Engineer: The target is a BPSL0761 family protein from Rhodoferax sp.

Target sequence: MTTPYQRTRALLETNLFLHELQDPKLTPRVPAAVREIACKLVRHYPSYADVELAHKLLPHLYGPVPPFSRAHGRTAITELGLDKIGSKK

Starting binder: SSLRVSEVASLILRILGMLSRRDRRRFRRFVRSPRGRRAFRGLVRWIRRNARASEDRISRYVKRFFRSIGLRPAAARFVGLNTAKGVKILS

This is the structural model for those sequences.
């Protein structure tokens, strides 16, 4: 049975995978016709923001989007001074 | 009606969290310096000022920024398109 977490992960990972299919260095020996299809599909594929909204409206179907990793997330936000950008505008 | 700088920054950082460890490390290395941090803040402000631009324009600008700091092509396209679509939802 697909959990809300698994559903969200699948959508976001598929989004990234469709981008990777367009890069011969990451996905060698993929026919050009397949890469063209990936390019067309990804343009309208559910985005990060769409899945985040789906989670907020239907949390029993879509789990939360993954946070920025602990090594690169909250600590990086503080180190970057990004917690202060909102205070200026 | 007003897109906040903090909302744009949070959106981009969450999208970056989806990337492989290699691309995440490249970003962390870049923003370790004051110049890198200023450049990233500049990107956030550009997006805020240009939130009414087309999705394609925002996507290409963001993609080019992340390519210039060393993200691989697929990762930069991913961040660009997902940021642009997120900006349209937030605005």
């Amino acid at each position: 049975m697909t959990t809300p977490y698994q559903r969200t992960r699948a959508l976001l990972e598929t989004n990234l995978f469709l981008h990777e299919l367009q890069d011969p260095k990451l996905t060698p020996r993929v026919p050009a016709a397949v890469r063209e299809i990936a390019c067309k599909l990804v343009r309208h594929y559910p985005s990060y923001a769409d899945v985040e909204l789906a989670h907020k409206l239907l949390p029993h179907l879509y789990g939360p989007v993954p946070p920025f990793s602990r090594a690169h997330g909250r600590t990086a936000i503080t180190e970057l001074g990004l917690d202060k950008i909102g205070s200026k505008k | 009606s007003s897109l906040r700088v903090s909302e744009v920054a949070s959106l981009i950082l969450r999208i970056l969290g989806m990337l492989s460890r290699r691309d995440r490390r490249r970003f962390r290395r870049f923003v370790r310096s004051p110049r890198g941090r200023r450049a990233f803040r500049g990107l956030v402000r550009w997006i805020r000022r240009n939130a009414r631009a087309s999705e394609d324009r925002i996507s290409r600008y963001v993609k080019r920024f992340f390519r210039s700091i060393g993200l691989r092509p697929a990762a930069a396209r991913f961040v660009g398109l997902n940021t642009a679509k997120g900006v349209k939802i937030l605005s």

Analyst: All structures and binding effects here are computed predictions, not measurements.

Engineer: The first round is I15->A + R72->K. Neither binder residue has known contacts, since the starting design lacks a reliable pose. What happens?

Analyst: Predicted binding is improved, and this becomes the incumbent, the design that further swaps build on. A15 grazes target Y48, while K72, in a loop, rests against target L26. Either swap could be responsible.

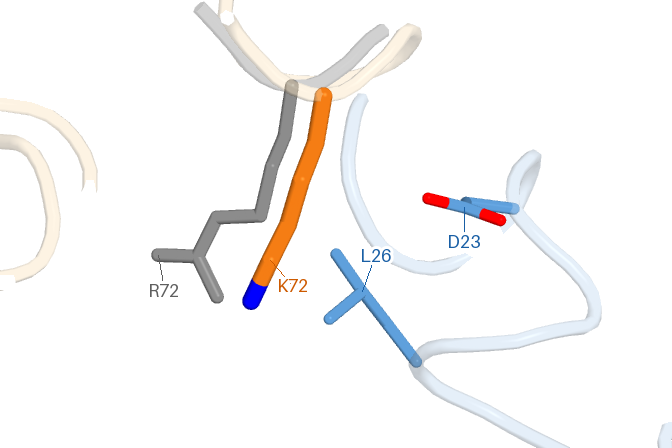
R72->K near target D23 and L26, with the old side chain gray, the new one orange and target residues blue. Each close-up shows one of several predicted models, with close polar atoms joined by dashes; the text counts only contacts that most of the models share.

Engineer: Binder A74, in helix 5, lies against target H19 and E20. What about A74->L?

Analyst: The calculation strongly disfavors it. No reliable pose remains, perhaps because leucine needs more room than this spot offers.

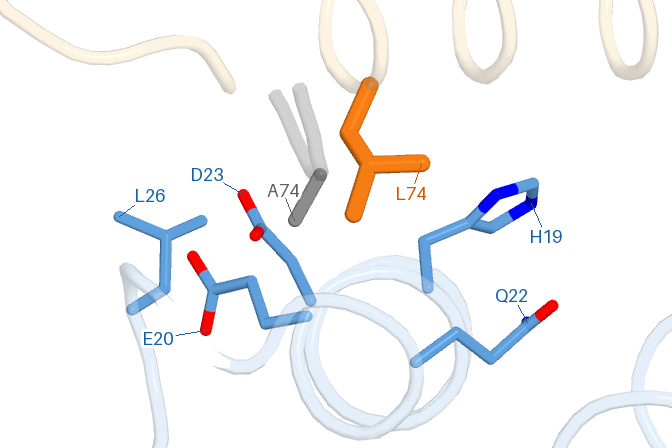
A74->L beside target H19, E20 and D23.

Engineer: And D56->Q + A74->K? Binder D56 forms a salt bridge with target R43, and A74 meets target H19 and E20.

Analyst: The predicted effect is strongly negative, and the placement becomes uncertain. Crowding at 74 would fit both substitutions there, though removing the charge at 56 may also matter.

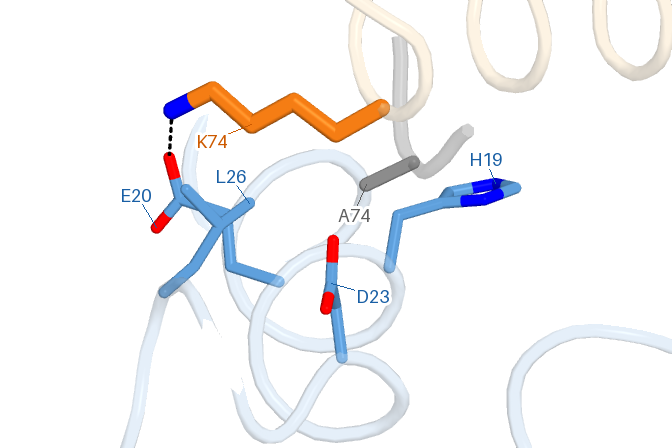
A74->K beside target H19 and E20.

Engineer: Next is F40->L + P73->Q. Binder F40, in helix 3, contacts target L80, and P73 brushes target D23.

Analyst: It falls far behind in the prediction, without a dependable pose. Leucine offers less hydrophobic surface and glutamine lacks proline's rigidity, so either might be the cause.

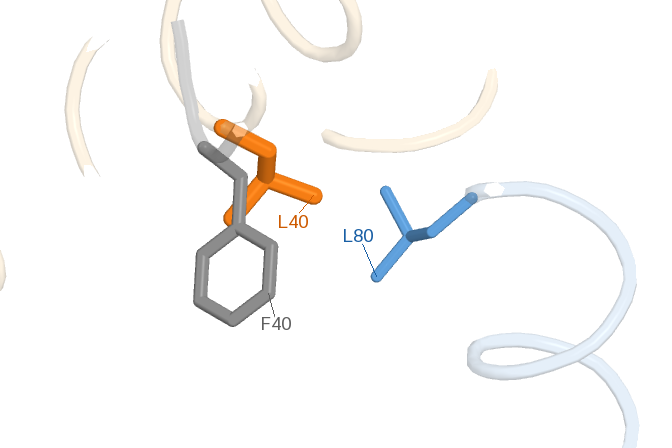
F40->L near target L80, overlaid on the earlier pose.

Engineer: What of R37->I + F78->D? Binder R37 leans on target L80, while F78 sits among target N15, L16, H19 and Y48.

Analyst: Predicted binding is sharply reduced, with no clear docking position. Aspartate probably suits that partly hydrophobic patch poorly, but its effect is not isolated.

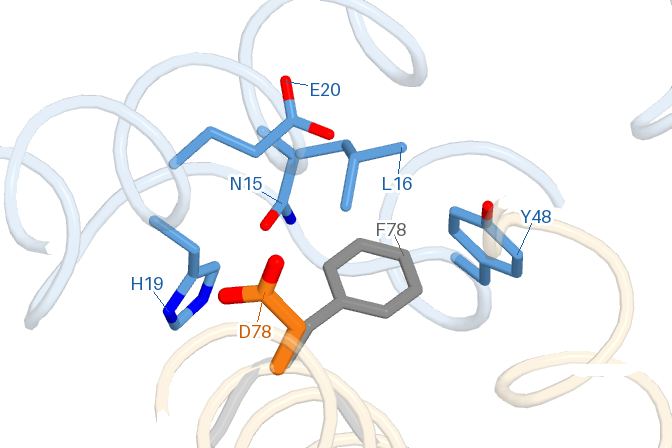
F78->D among target N15, L16, H19 and Y48, overlaid on the earlier pose.

Engineer: Then F78->H alone, replacing the same ring against target N15, L16, H19 and Y48?

Analyst: It comes out far ahead in the prediction and is the new incumbent. H78 keeps those neighbors and adds a hydrogen bond to target Y48. Elsewhere, binder R28 reaches target F68, and binder R14 leaves target Y48. Histidine likely works because it combines a flat ring for packing with nitrogens for hydrogen bonding.

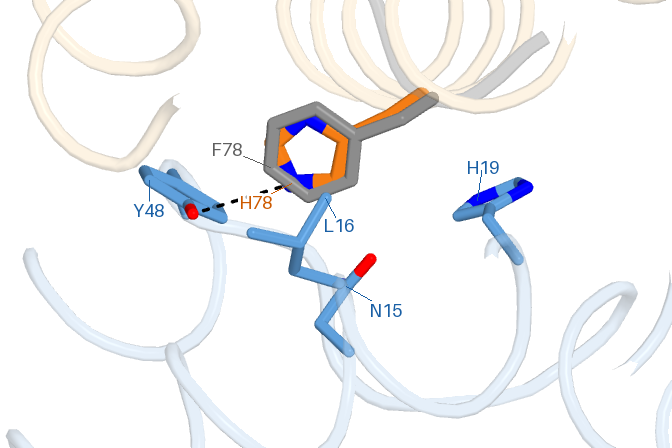
F78->H among target N15, L16, H19 and Y48.

Engineer: How does R41->Y + K85->L fare? Binder R41 touches target I85. Binder K85 contacts target S47 and hydrogen-bonds to the backbone of target R43.

Analyst: It underperforms badly in silico, leaving no trustworthy pose. Leucine cannot donate lysine's side-chain hydrogen bond, a plausible cost, although the tyrosine may contribute.

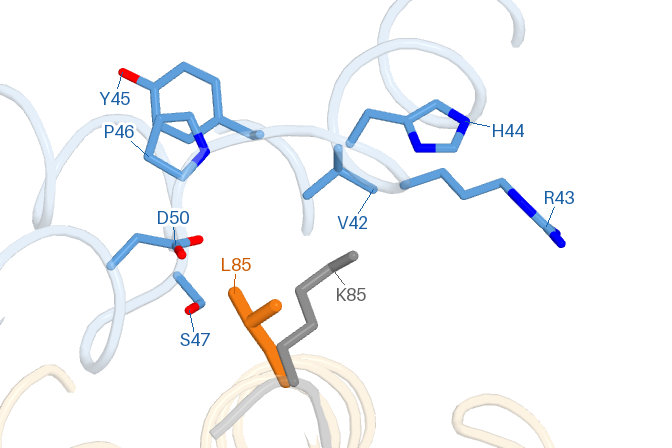
K85->L near target R43, Y45 and S47, overlaid on the earlier pose.

Engineer: Consider N82->R + G86->Y. Binder N82 hydrogen-bonds to target N15 and the backbone of target Y48, also packing against Y48. Binder G86 just reaches target A49.

Analyst: This pair is heavily disfavored by the calculation, and its position is unresolved. Both swaps add bulk, which may keep helix 5 from seating.

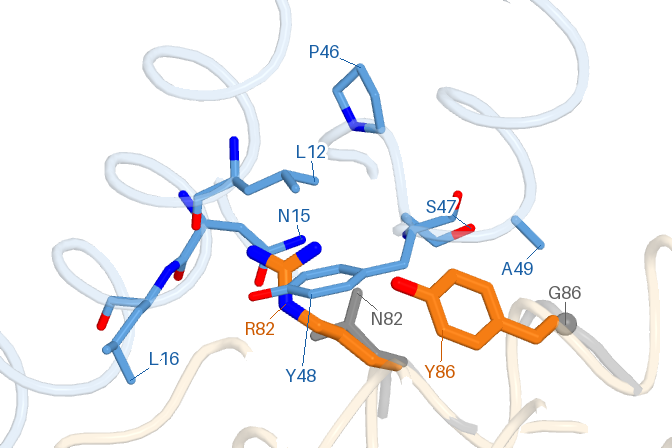
N82->R + G86->Y near target N15, Y48 and A49, overlaid on the earlier pose.

Engineer: Now R14->K + L81->E. Binder R14, in helix 1, contacts target E52 and V65, and L81 contacts target H19 and V42.

Analyst: The predicted effect is positive, so both swaps join the incumbent. K14 forms a salt bridge with target E52 and retains V65, while E81 keeps only H19. Binder H78 gains a hydrogen bond to target N15, binder R28 gains one to target H72, and binder A15 settles against target Y48. Binder N82 loses its bond to that tyrosine's backbone. The new polar pairings may explain the gain, but neither swap can claim it alone.

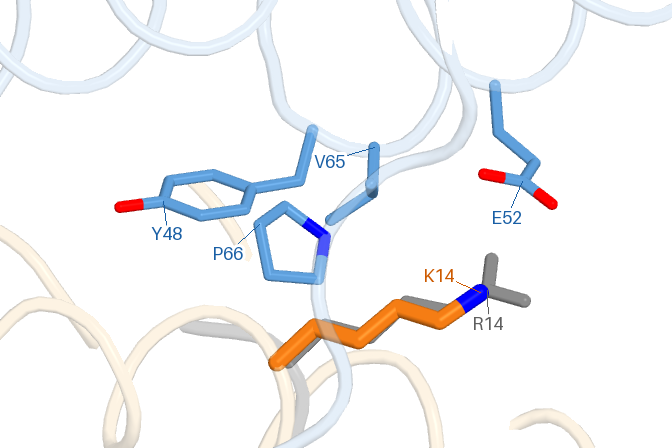
R14->K near target E52 and V65.

Engineer: What about V5->M + N82->Q? Binder V5 rests on target L82 and I85. Binder N82 bonds to target N15 and touches target S47 and Y48.

Analyst: Predicted binding is greatly reduced. M5 shifts to target G86. Q82 keeps the N15 bond and reaches the Y48 backbone, but binder H78 loses its bond to target N15, and binder K85 its bond to the target V42 backbone. The longer side chains may disturb the surrounding fit.

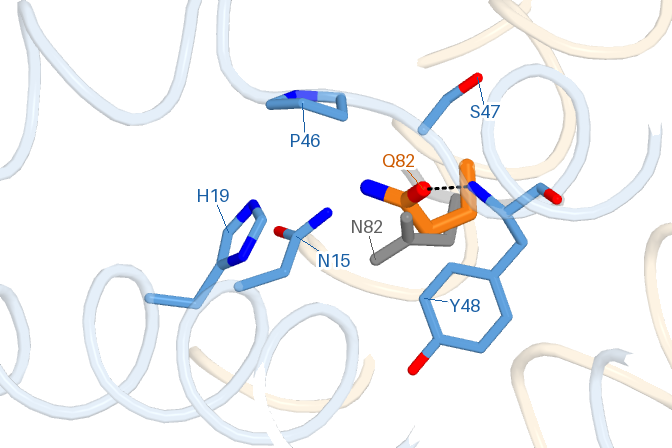
N82->Q near target N15, S47 and Y48.

Engineer: Binder L11 makes only glancing contact with target A49. And L11->Y?

Analyst: That lands far behind in the prediction. Y11 packs more fully against target A49, yet binder N82 leaves target S47 and binder K85 loses its bond to the target Y45 backbone. The ring may nudge helix 5 away from that loop.

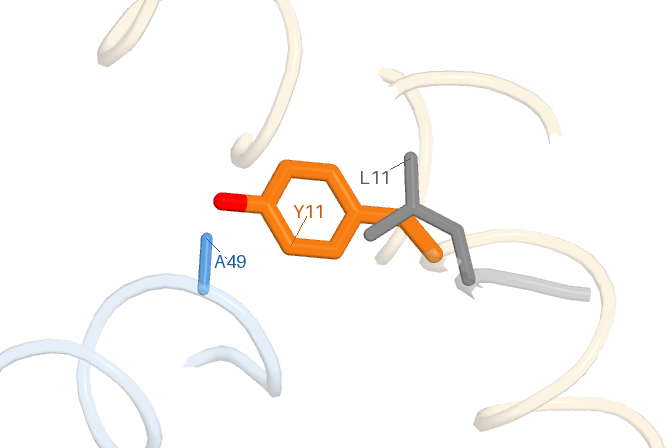
L11->Y beside target A49.

Engineer: Next, V8->A + H78->F. Binder V8 has no consistent target contact. Binder H78 bonds to target N15 and Y48, packing against them and target L16 and H19.

Analyst: The calculation disfavors it by a wide margin. A8 still has no steady partner. F78 loses the hydrogen bonds and the Y48 contact, and binder K85 releases the target Y45 backbone. The missing polar ring is the likelier cause, though V8 could support the fold.

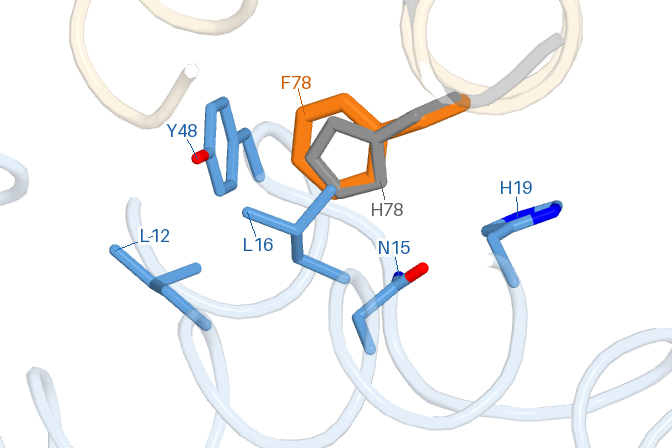
H78->F among target N15, L16, H19 and Y48.

Engineer: And R28->K + F40->Y? Binder R28, in helix 2, contacts target F68 and H72, hydrogen-bonding to the latter. Binder F40 lies on target L80 and L82.

Analyst: It underperforms in silico. K28 keeps both neighbors but bonds to the H72 backbone. Y40 moves to target L82 and I85, and binder V31 also trades target L80 for L82. Poorer coverage of L80 may contribute.

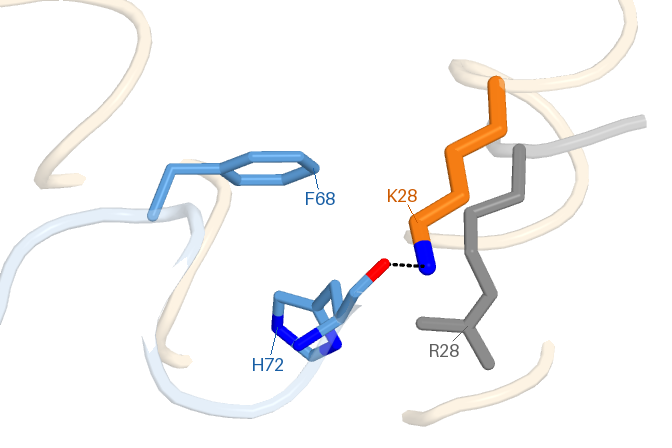
R28->K near target F68 and H72.

Engineer: What follows from L13->W + E81->I? Binder L13 touches target F68, and E81 touches target H19.

Analyst: A large negative predicted effect. W13 spreads over target F68, A76, L80 and L82, and I81 keeps H19, but binder R28 loses target H72 and binder A15 loses target Y48. Tryptophan may gain its contacts by displacing others, though the swap at 81 could matter too.

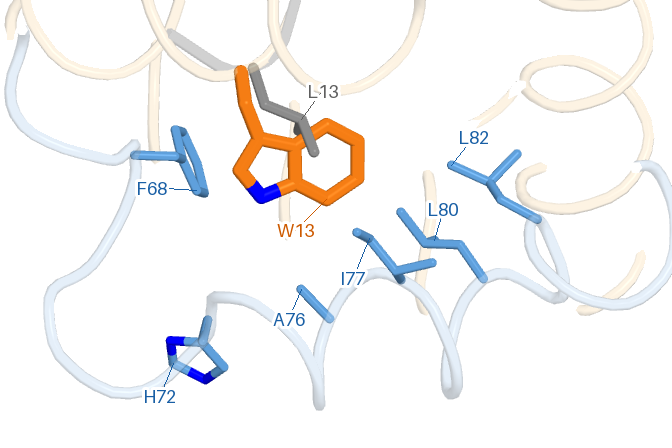
L13->W among target F68, A76, L80 and L82.

Engineer: Take F40->M + G86->L. Binder F40 covers target L80 and L82, while G86 skims target S47 and A49.

Analyst: Predicted binding is severely reduced, and no credible pose emerges. Losing the ring at 40 or crowding the target at 86 could each explain it.

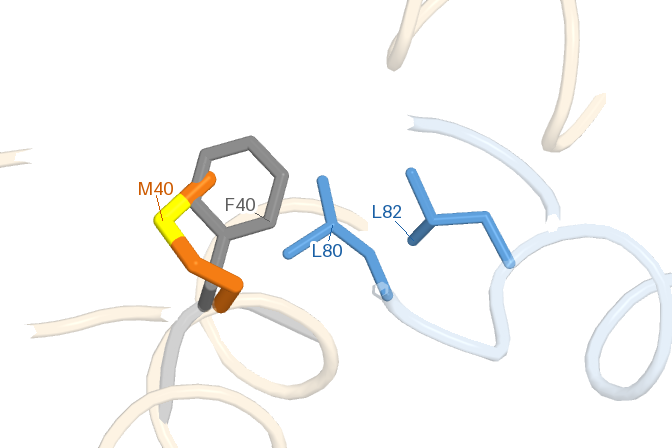
F40->M near target L80 and L82, overlaid on the earlier pose.

Engineer: What about H78->F by itself, replacing the ring that bonds to target N15 and Y48?

Analyst: The variant trails far behind in the prediction. F78 packs against target N15, L16, H19 and Y48 but cannot make histidine's hydrogen bonds. The bonds from binder R28 to target H72 and from binder K85 to the target Y45 backbone also disappear. Packing alone appears insufficient at 78.

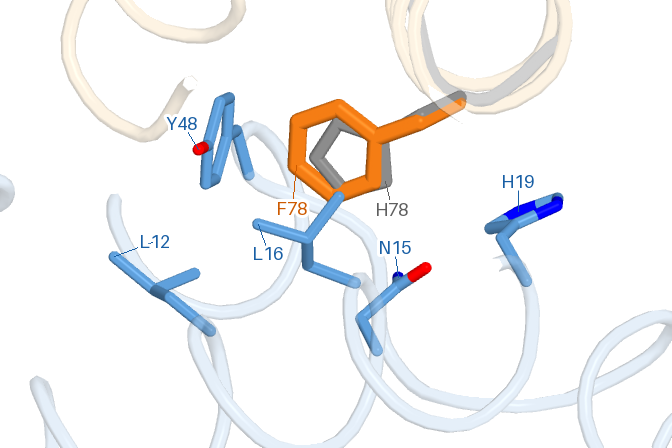
H78->F beside target N15, L16, H19 and Y48.

Engineer: Then A15->F + I89->Q? Binder A15 sits against target Y48, and I89 against target A49 and D50.

Analyst: It is strongly disfavored by the calculation, with no settled placement. Phenylalanine might crowd Y48, or glutamine might pack less well than isoleucine.

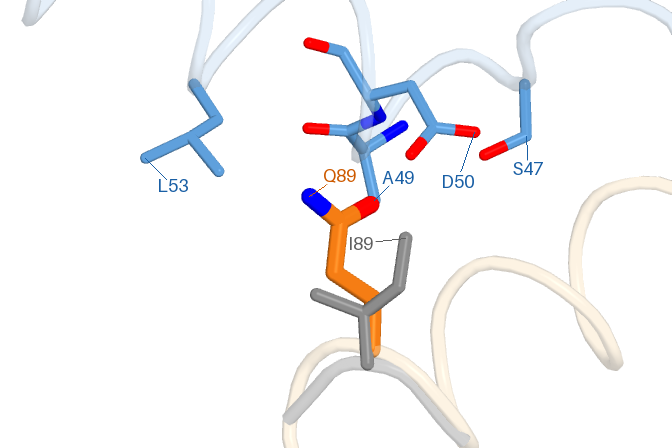
I89->Q near target A49 and D50, overlaid on the earlier pose.

Engineer: How about E81->Q + N82->D? Binder E81 meets target H19, and N82 bonds to target N15 while touching target S47 and Y48.

Analyst: The predicted effect is very negative, and the pose is no longer reliable. The pair moves a negative charge one position along the helix. Aspartate lacks asparagine's hydrogen-bond donor, which may matter here.

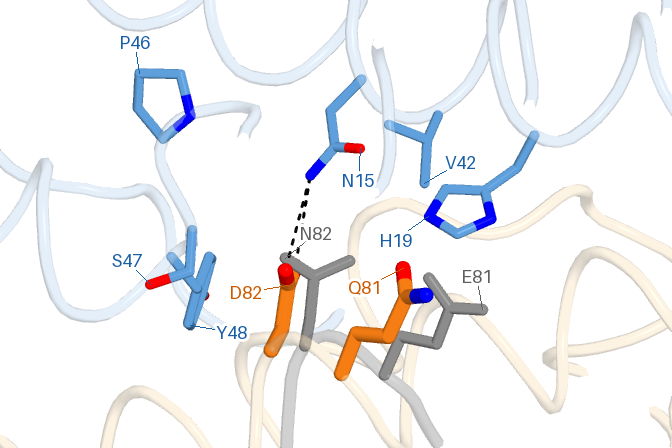
E81->Q + N82->D near target N15, H19 and Y48.

Engineer: And R41->K + R45->N? Binder R41 bonds to the target L80 backbone and contacts target L82 and I85. Binder R45 has no steady partner.

Analyst: Predicted binding is essentially unchanged, so the incumbent stays. K41 loses the hydrogen bond but lies along target G81, L82 and I85, and N45 grazes I85. That bond may be dispensable.

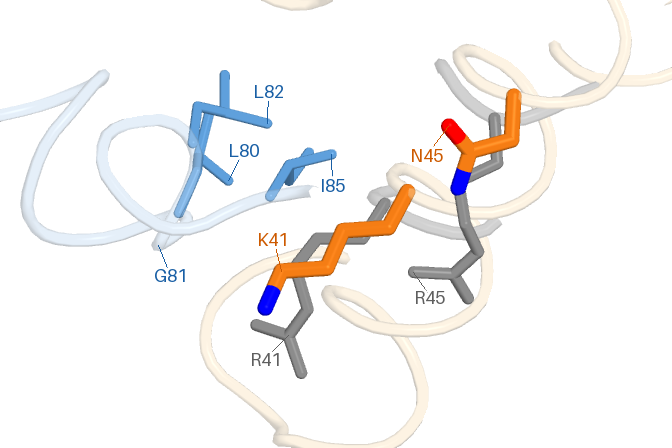
R41->K + R45->N near target L80, G81, L82 and I85.

Engineer: Which design is best overall?

Analyst: The one carrying R14->K + I15->A + R72->K + F78->H + L81->E. It far outperforms the start in silico and has a confidently modelled interface.

Final binder: SSLRVSEVASLILKALGMLSRRDRRRFRRFVRSPRGRRAFRGLVRWIRRNARASEDRISRYVKRFFRSIGLKPAAARHVGENTAKGVKILS

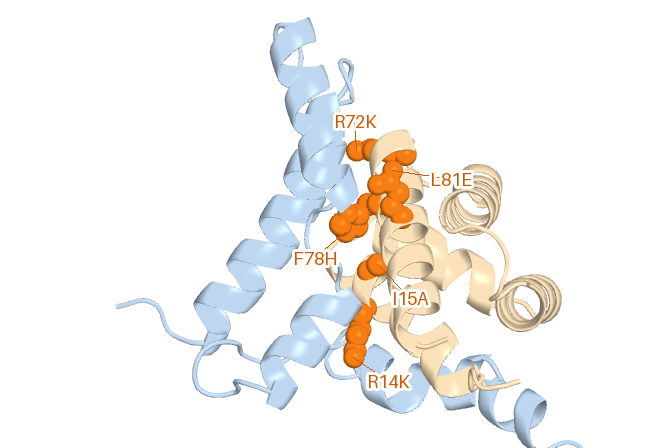
The final complex, with the target pale blue, the binder pale orange and side chains that differ from the start as orange spheres.

Engineer: What does this target want from a binder?

Analyst: Most clearly, the predictions favor histidine at binder 78, packing and hydrogen-bonding between target N15 and Y48. They also favor avoiding bulk at binder 74, beside target E20, and at binder 11, beside target A49.

The other preferences rest on paired swaps and are less certain. Along helix 5, the calculation favors N82 as a compact amide facing target N15, K85 as a donor to the backbone of target V42, R43 and Y45, a tiny G86 and a hydrophobic I89. In helix 1, it favors K14 opposite target E52 and a small A15 against target Y48. Binder V5, L13 and F40 supply nonpolar cover for target F68, L80, L82 and I85, with binder R28 reaching target H72. Avoid enlarging snug side chains or removing the polar groups at 78 and 85, since extra contact in one place often costs predicted fit elsewhere.